Mutations in a minibinder against an archaeal OsmC family peroxiredoxin

The target was an OsmC family peroxiredoxin from Archaea: MDSLVEWNGGKSLTCTDKQGMTMDLAWGGEGVSPVTATLHSCGACSLIDVVVGLKNREVASASVSLDLERSDTNPKVFTKIHMVYRVSGDDLPEKLVNRLVQQSHKKYCTISNMIKHTAEITWEAIVE

The starting binder, an 80-residue minibinder: GKHELRRLAQIVHRRVRGMSDEERVRAADALDKIVDELRANGEADDEALDVADRLINAVADGDSPAEVQMLHDALMRLLN

Predicted complex (target, then binder):
């Protein structure tokens, strides 16, 4: 069993993985929704690829912001995601950062590669 | 083709220690194009192309000479 999702009563859920690690979700404005968690996971999965590829550099910070569009009708699937990566540090090669973002979406980010079948994913990378 | 991948990978391997960061990324991008073509055409084993991807990333990312050497040798064995 890879995941267990349990209702806690009210509008709260606890998700547990096979190692016993947990995450909380909610609905109705009571916490992180499943839709929002999915969007977060897309950003997190891709940002990990960028951070790993910069392992030989002096990185002070790395982030990605995501802007989401959903269809107008139920089930309101993701239709567009725009991702802006920001990395800062000393002497970060801009071409390497751009390559890492491109390769993440092309080859390595599981979540981005699943989602791109139903949503247009665009990005830009800013080296500060 | 496979011959082009082998040839360019050998040129890159001989020069990688002297390459700047920008030169490393340009070399990686050139190798990526060849790997993409081979994958699209089905002209090489998936194992060989996966090792090529790892080598290309090691070059671009600035991994140690030992890591680059290990991946280079593995690729050459898989390409013959």
């Amino acid at each position: 069993m890879d995941s267990l999702v349990e209702w806690n009563g009210g509008k709260s859920l606890t998700c547990t993985d096979k190692q016993g690690m947990t995450m909380d979700l909610a609905w109705g404005g009571e916490g992180v929704s499943p839709v929002t968690a999915t969007l977060h996971s897309c950003g997190a999965c891709s940002l990990i690829d960028v951070v790993v590829g910069l392992k030989n550099r002096e990185v002070a910070s790395a982030s990605v912001s995501l802007d989401l569009e959903r269809s107008d009708t139920n089930p309101k699937v993701f239709t567009k995601i725009h991702m802006v990566y920001r990395v800062s540090g000393d002497d970060l090669p801009e071409k390497l950062v751009n390559r890492l973002v491109q390769q993440s979406h092309k080859k390595y980010c599981t979540i981005s590669n699943m989602i791109k079948h139903t949503a247009e994913i665009t990005w830009e990378a800013i080296v500060e | 083709g496979k011959h082009e991948l082998r040839r360019l990978a050998q040129i890159v391997h001989r020069r990688v220690r002297g390459m700047s960061d920008e030169e490393r990324v340009r070399a990686a991008d050139a190798l990526d194009k060849i790997v993409d073509e081979l994958r699209a055409n089905g002209e090489a084993d998936d194992e060989a192309l996966d090792v090529a991807d790892r080598l290309i990333n090691a070059v671009a990312d600035g991994d140690s000479p030992a890591e680059v050497q290990m991946l280079h040798d593995a690729l050459m064995r898989l390409l013959n």

Nothing was measured in the lab; every structure and every outcome here was a computed prediction.

The first mutant carried D32E, I56V and A60G. Binder Asp32, on helix 2, had formed a salt bridge with target Arg99 and a hydrogen bond to target Gln103. From helix 3, Ala60 had rested against that arginine and Ile56 had grazed it. The predicted hold on the target became far looser, and the starting design remained the incumbent. The mutant could not be placed reliably. Conservative as they looked, all three mutations altered the surroundings of one arginine, and glycine may also have weakened the helix.

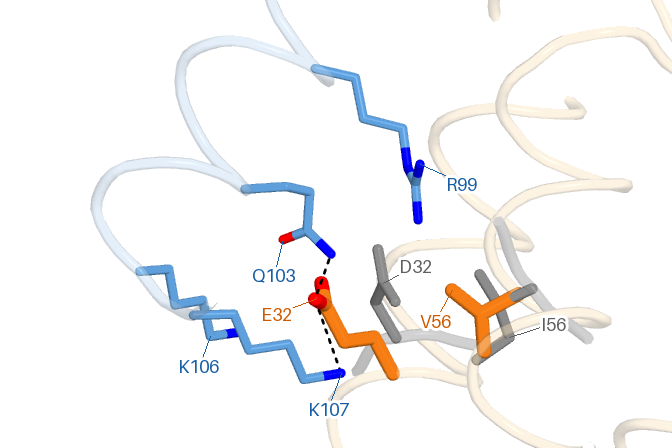
D32E and I56V, with old side chains in gray, new ones in orange, and target Arg99, Gln103, Lys106 and Lys107 in blue. The close-ups each come from a single predicted structure, whose polar contacts are dashed; a bond that most other predictions lack is treated as absent in the text.

Next came R39E, D53N and A60L. Binder Arg39 had sat near the like charge of target Lys107, Asp53 had paired with that lysine, and Ala60 had touched target Arg99. Predicted binding was impaired. In a shifted pose, Glu39 paired with target Lys106, Asn53 hydrogen-bonded to target Arg99, and Leu60 lay against target Lys95, Leu96 and Arg99. Other salt bridges appeared, but binder residues 21, 22 and 25 lost packing contacts, which may have outweighed the gains.

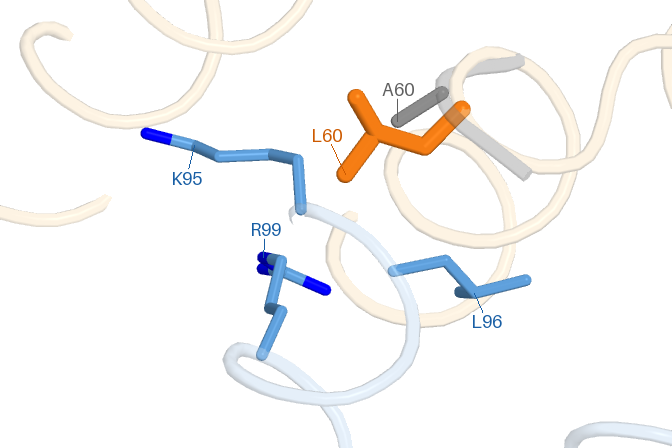
A60L with target Lys95, Leu96 and Arg99, the old binder superposed on the new pose.

I56A and D63R changed the isoleucine that grazed target Arg99 and a loop aspartate that had bridged to target Lys55 and hydrogen-bonded to target Asn56. With these mutations, the complex was expected to be less stable. No dependable arrangement emerged, though an arginine facing a lysine would plausibly turn attraction into repulsion.

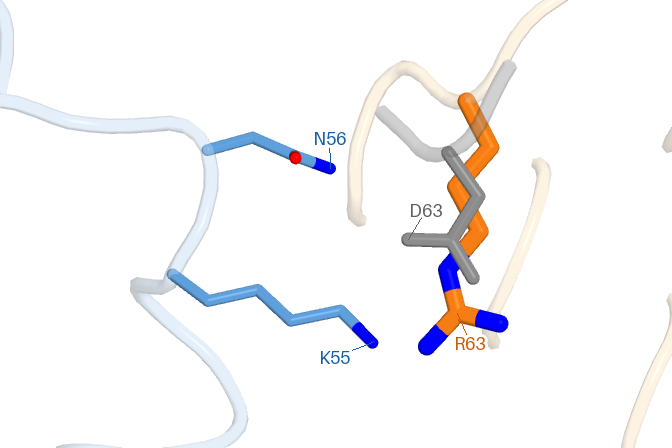
D63R with target Lys55 and Asn56.

Another mutant combined V25E, D36L and A60E. Binder Val25 had nestled against target Lys95 and Leu96, Asp36 had paired with target Lys106, and Ala60 had met target Arg99. Predicted affinity sank far below the incumbent's, leaving the binding mode uncertain. Even on this basic surface, acids may be poor replacements for small nonpolar side chains, and leucine could not keep the salt bridge.

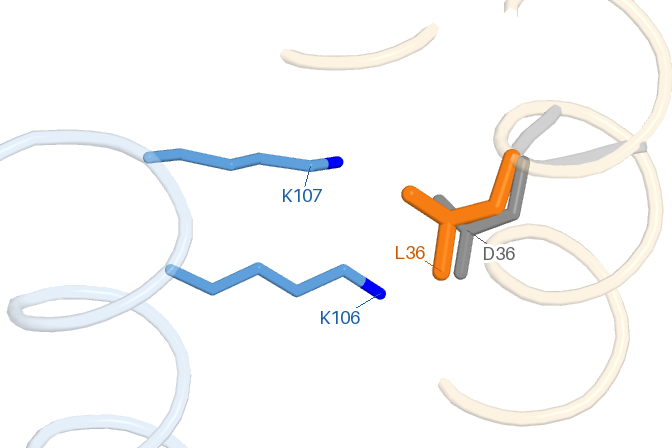
D36L with target Lys106 and Lys107, the mutant superposed on the earlier pose.

D32H, D36I and D61V replaced three binder aspartates. Asp32 had engaged target Arg99 and Gln103, and Asp36 target Lys106. Asp61 had touched target Gly53, paired with target Lys55 and made a backbone hydrogen bond with target Asn56. The modelled grip was much looser. There was no trustworthy pose to inspect, but removing so much complementary charge was a likely cause.

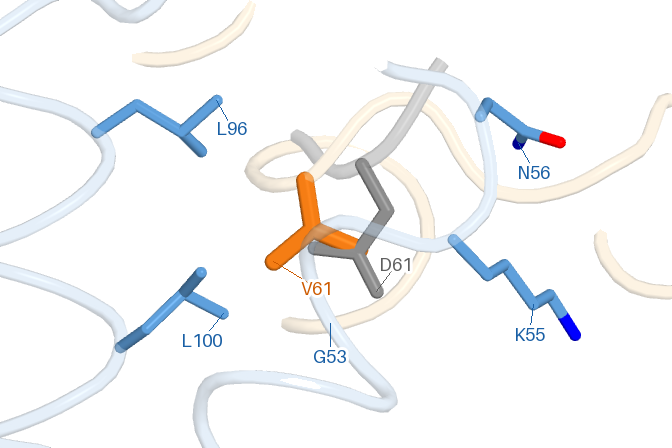
D61V with target Gly53, Lys55, Asn56, Leu96 and Leu100.

V25L and D36P both fell on helix 2, where the valine had contacted target Lys95 and Leu96 and the aspartate target Lys106. Computed binding was severely impaired, and the binder found no convincing position. Proline lacks both the charge and the backbone amide hydrogen a helix relies on, although the larger leucine may have contributed too.

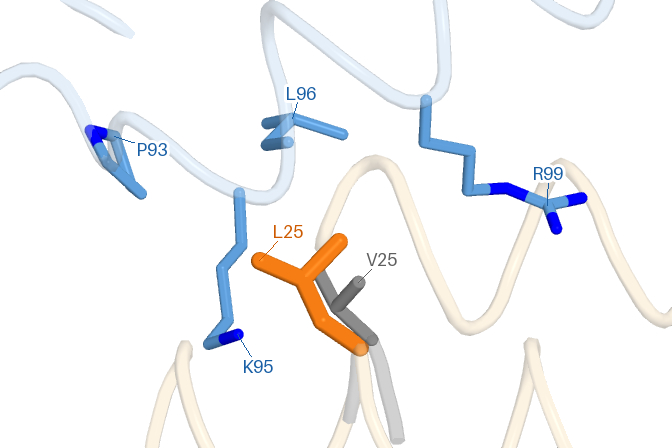
V25L with target Pro93, Lys95, Leu96 and Arg99, the mutant overlaid on the earlier pose.

D36W and D63W put tryptophans where aspartates had paired with target Lys106 and Lys55, respectively. Given these mutations, the complex was predicted to be much less stable. Its geometry was unresolved; presumably bulky neutral rings were no substitute for carboxylates beside those lysines.

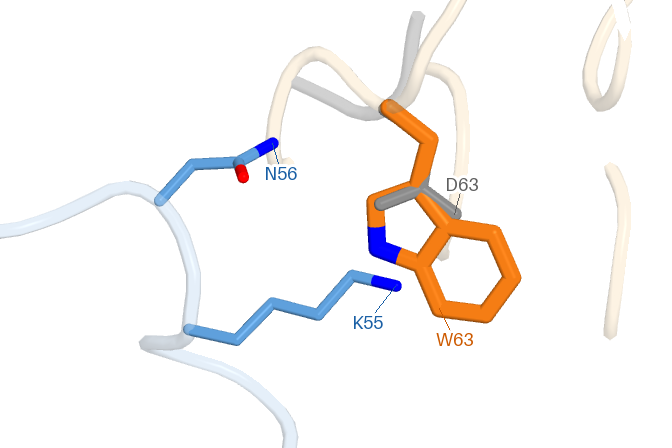
D63W with target Lys55 and Asn56.

D32F, D36L and D63N again replaced binder acids, the partners of target Arg99, Lys106 and Lys55 in that order. Expected affinity fell far short of the incumbent's, with no reliable docking. Asparagine can still hydrogen-bond, but none of the new side chains could form a salt bridge, which again suggested lost charge pairing.

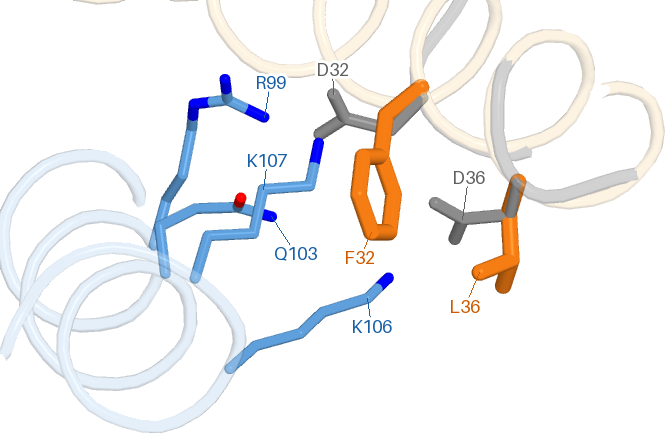
D32F and D36L with target Arg99, Gln103, Lys106 and Lys107, the mutant overlaid on the earlier pose.

V25W came alone, at the helix 2 valine lying against target Lys95 and Leu96. The predicted hold loosened greatly. The new contacts could not be trusted, but here the loss belonged to one mutation. Most likely the indole was too large for a spot where binder and target helices approached closely.

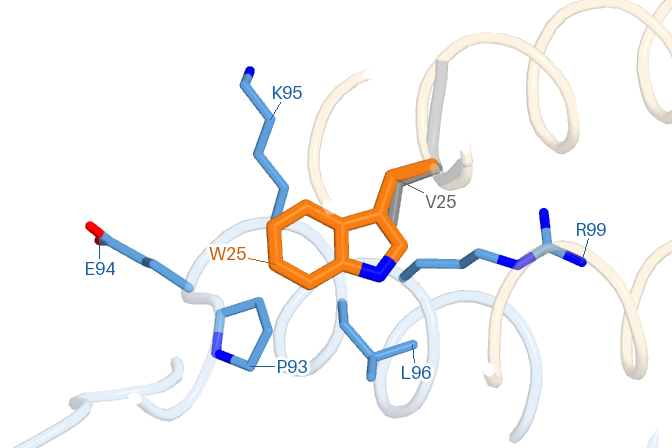
V25W with target Pro93, Glu94, Lys95, Leu96 and Arg99, the mutant superposed on the earlier pose.

R26D, also alone, changed the neighbouring binder arginine, which had made no lasting contact with the target. Predicted binding was greatly improved, and this mutant became the incumbent. Asp26 formed a salt bridge with target Lys95, while binder Asp53 lost its packing against target Lys107 but kept the charge pair. The reversal probably helped both by supplying a partner for Lys95 and by removing a positive charge near a basic surface.

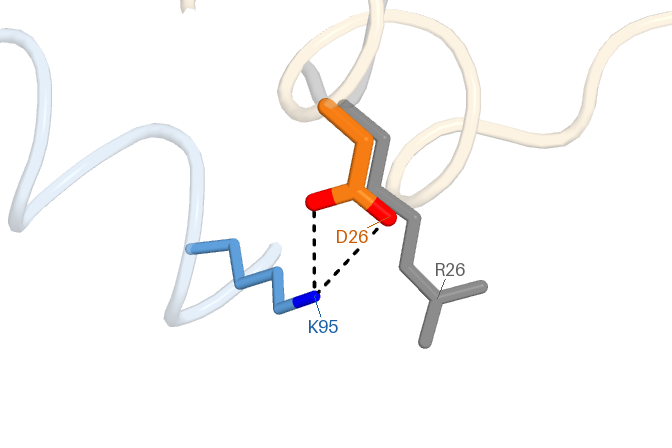
R26D with target Lys95.

On that background came A28L and D32L. Binder Ala28 had lain against target Arg99, while Asp32 had bridged target Arg99 and Lys107 and hydrogen-bonded to target Gln103. With both leucines, the complex was expected to be far less stable. No clear pose remained. Crowding at position 28 and the loss of polar contacts at 32 were both plausible causes.

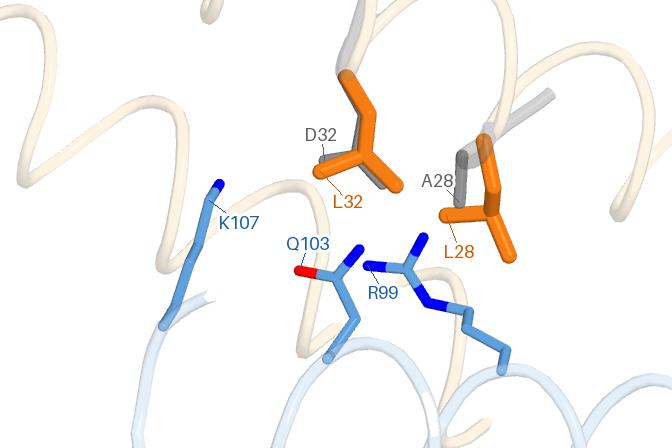
D32L and A28L with target Arg99, Gln103 and Lys107, the mutant overlaid on the earlier pose.

D63T changed only the loop aspartate that had bonded with target Lys55 and Asn56. Predicted affinity dropped below the incumbent's. Thr63 hydrogen-bonded to and leaned on target Asn56, but the salt bridge was gone. Binder Asp61 also lost its contacts with target Gly53, Lys55 and Asn56, gaining a backbone hydrogen bond with target Arg57, which now lay near the like charge of binder Arg24. Asp63 therefore seemed to help keep this end of the binder in register.

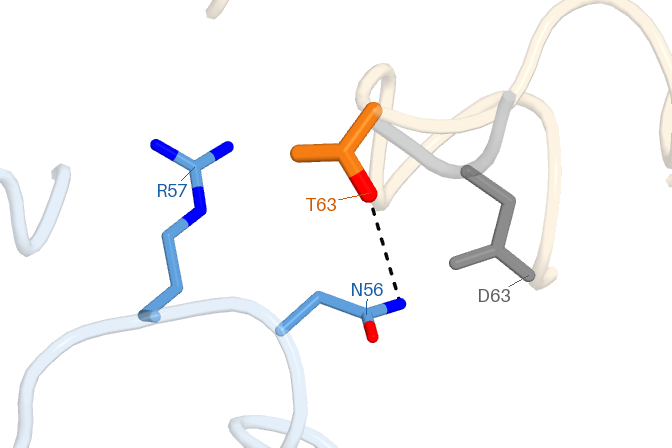
D63T with target Asn56 and Arg57, the old binder superposed on the new pose.

E22R and D36E followed. Binder Glu22 had rested against target Lys95, and Asp36 had paired with target Lys106 and Lys107. The computed hold was far looser, with no credible placement. Arginine may have repelled Lys95, or the longer glutamate may have fitted the lysine pair poorly despite keeping its charge.

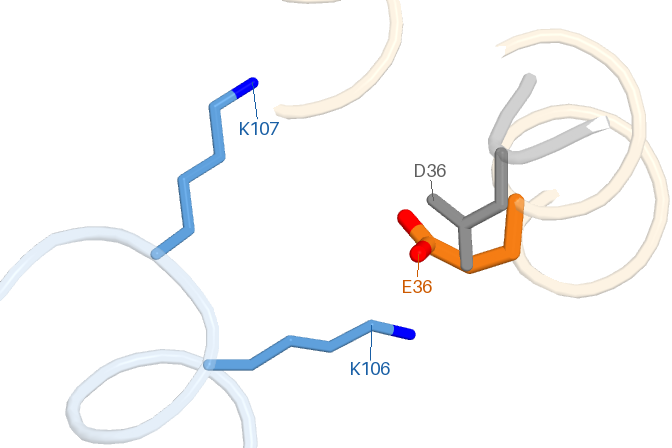
D36E with target Lys106 and Lys107.

E22N and A60L altered the binder's contacts with target Lys95 and Arg99, respectively. Modelled binding was badly impaired, and the interface could not be defined. Every mutant replacing Ala60, whether with glycine, glutamate or leucine, had fared worse, hinting that a methyl group suited the space, though that position never changed alone.

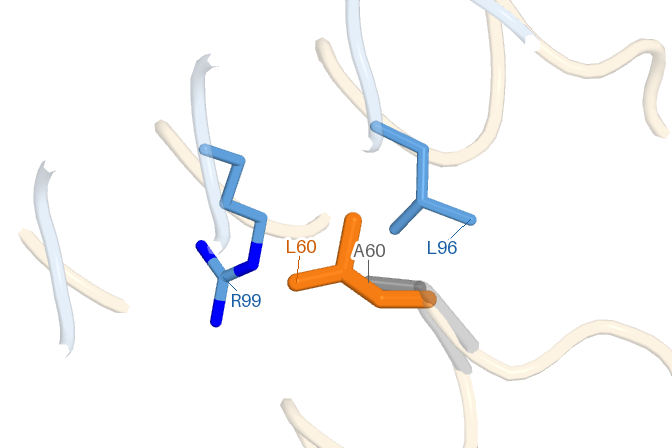
A60L with target Leu96 and Arg99, the mutant superposed on the earlier pose.

E22D and I56Q changed the glutamate beside target Lys95 and the isoleucine that only brushed target Arg99. With this pair, the complex was predicted to be more stable, and both joined R26D in the incumbent. Asp22 kept the lysine contact, while Gln56 lay against Arg99 and hydrogen-bonded to it. Binder Asp32 traded its bridge to Arg99 for one to target Lys106, and binder Asp36 let go of target Lys107. An amide able to accept a hydrogen bond from arginine offered a reasonable explanation, but the two mutations were not separated.

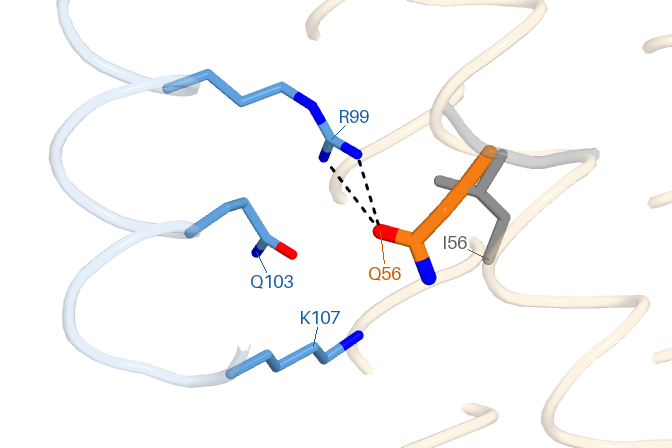
I56Q with target Arg99, Gln103 and Lys107.

The next mutant added D22S, R39S and D53L. Binder Asp22 had touched target Lys95, Arg39 had sat near target Lys107, and Asp53 had paired with that same lysine. Predicted affinity sank well below the incumbent's, a large loss that left no secure pose. Any relief from removing the arginine was perhaps overwhelmed by losing two acids.

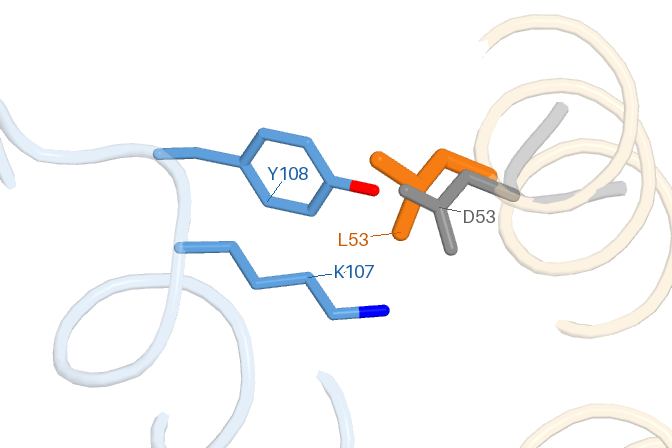
D53L with target Lys107 and Tyr108, the mutant overlaid on the earlier pose.

R7E, L55F and D61Q came together. Binder Arg7, on helix 1, and Leu55, on helix 3, had made no persistent target contact; Asp61 had engaged target Gly53, Lys55 and Asn56. The predicted hold tightened, and this mutant became the incumbent. Gln61 gave up the Lys55 salt bridge, kept the other contacts and reached target Leu100. That added packing may have helped. Glu7 and Phe55 stayed off the interface, so contacts could not explain any share they had, although overall charge or the binder's own packing might.

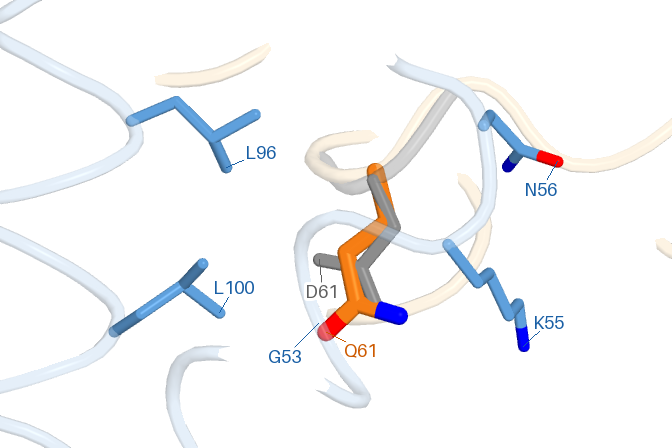
D61Q with target Gly53, Lys55, Asn56, Leu96 and Leu100.

That mutant ranked best overall, with a confidently modelled interface and far better predicted binding than the start. It carried R7E, E22D, R26D, L55F, I56Q and D61Q: GKHELRELAQIVHRRVRGMSDDERVDAADALDKIVDELRANGEADDEALDVADRFQNAVAQGDSPAEVQMLHDALMRLLN

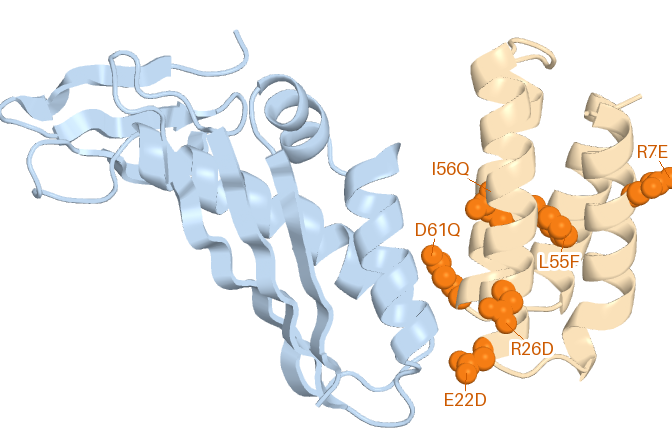
The whole final complex, with the target in pale blue, the binder in pale orange and side chains that differ from the start as orange spheres.

Taken together, the predictions favored an acidic binder face matched to the target's lysines and arginines. Along binder helix 2, that meant aspartates at 21 for target Arg57, at 26 for Lys95, at 29 for Arg99, at 32 for Gln103, Lys106 and Lys107, and at 36 for Lys106. Binder Asp53 served target Lys107, and Asp63 served target Lys55 and Asn56. Among these acids, single mutations supported only 26 and 63; the rest were inferred from contacts or combined mutants.

Around target Lys95, Leu96 and Arg99, the predictions favored compact binder side chains: Asp22, Val25, Ala28 and Ala60. Neutral amides suited helix 3, with binder Gln56 and Asn57 bonding to target Arg99, Asn57 also to target Tyr108, and Gln61 reaching target Gly53 and Leu100. The predictions disfavored bulk at 25 and, less certainly, at 28 and 60. Mutants with hydrophobic residues at 32, 36 or 53, proline within helix 2, or arginine at 22 or 63 also ranked lower, so those were choices to avoid, even though each was seen only alongside other mutations.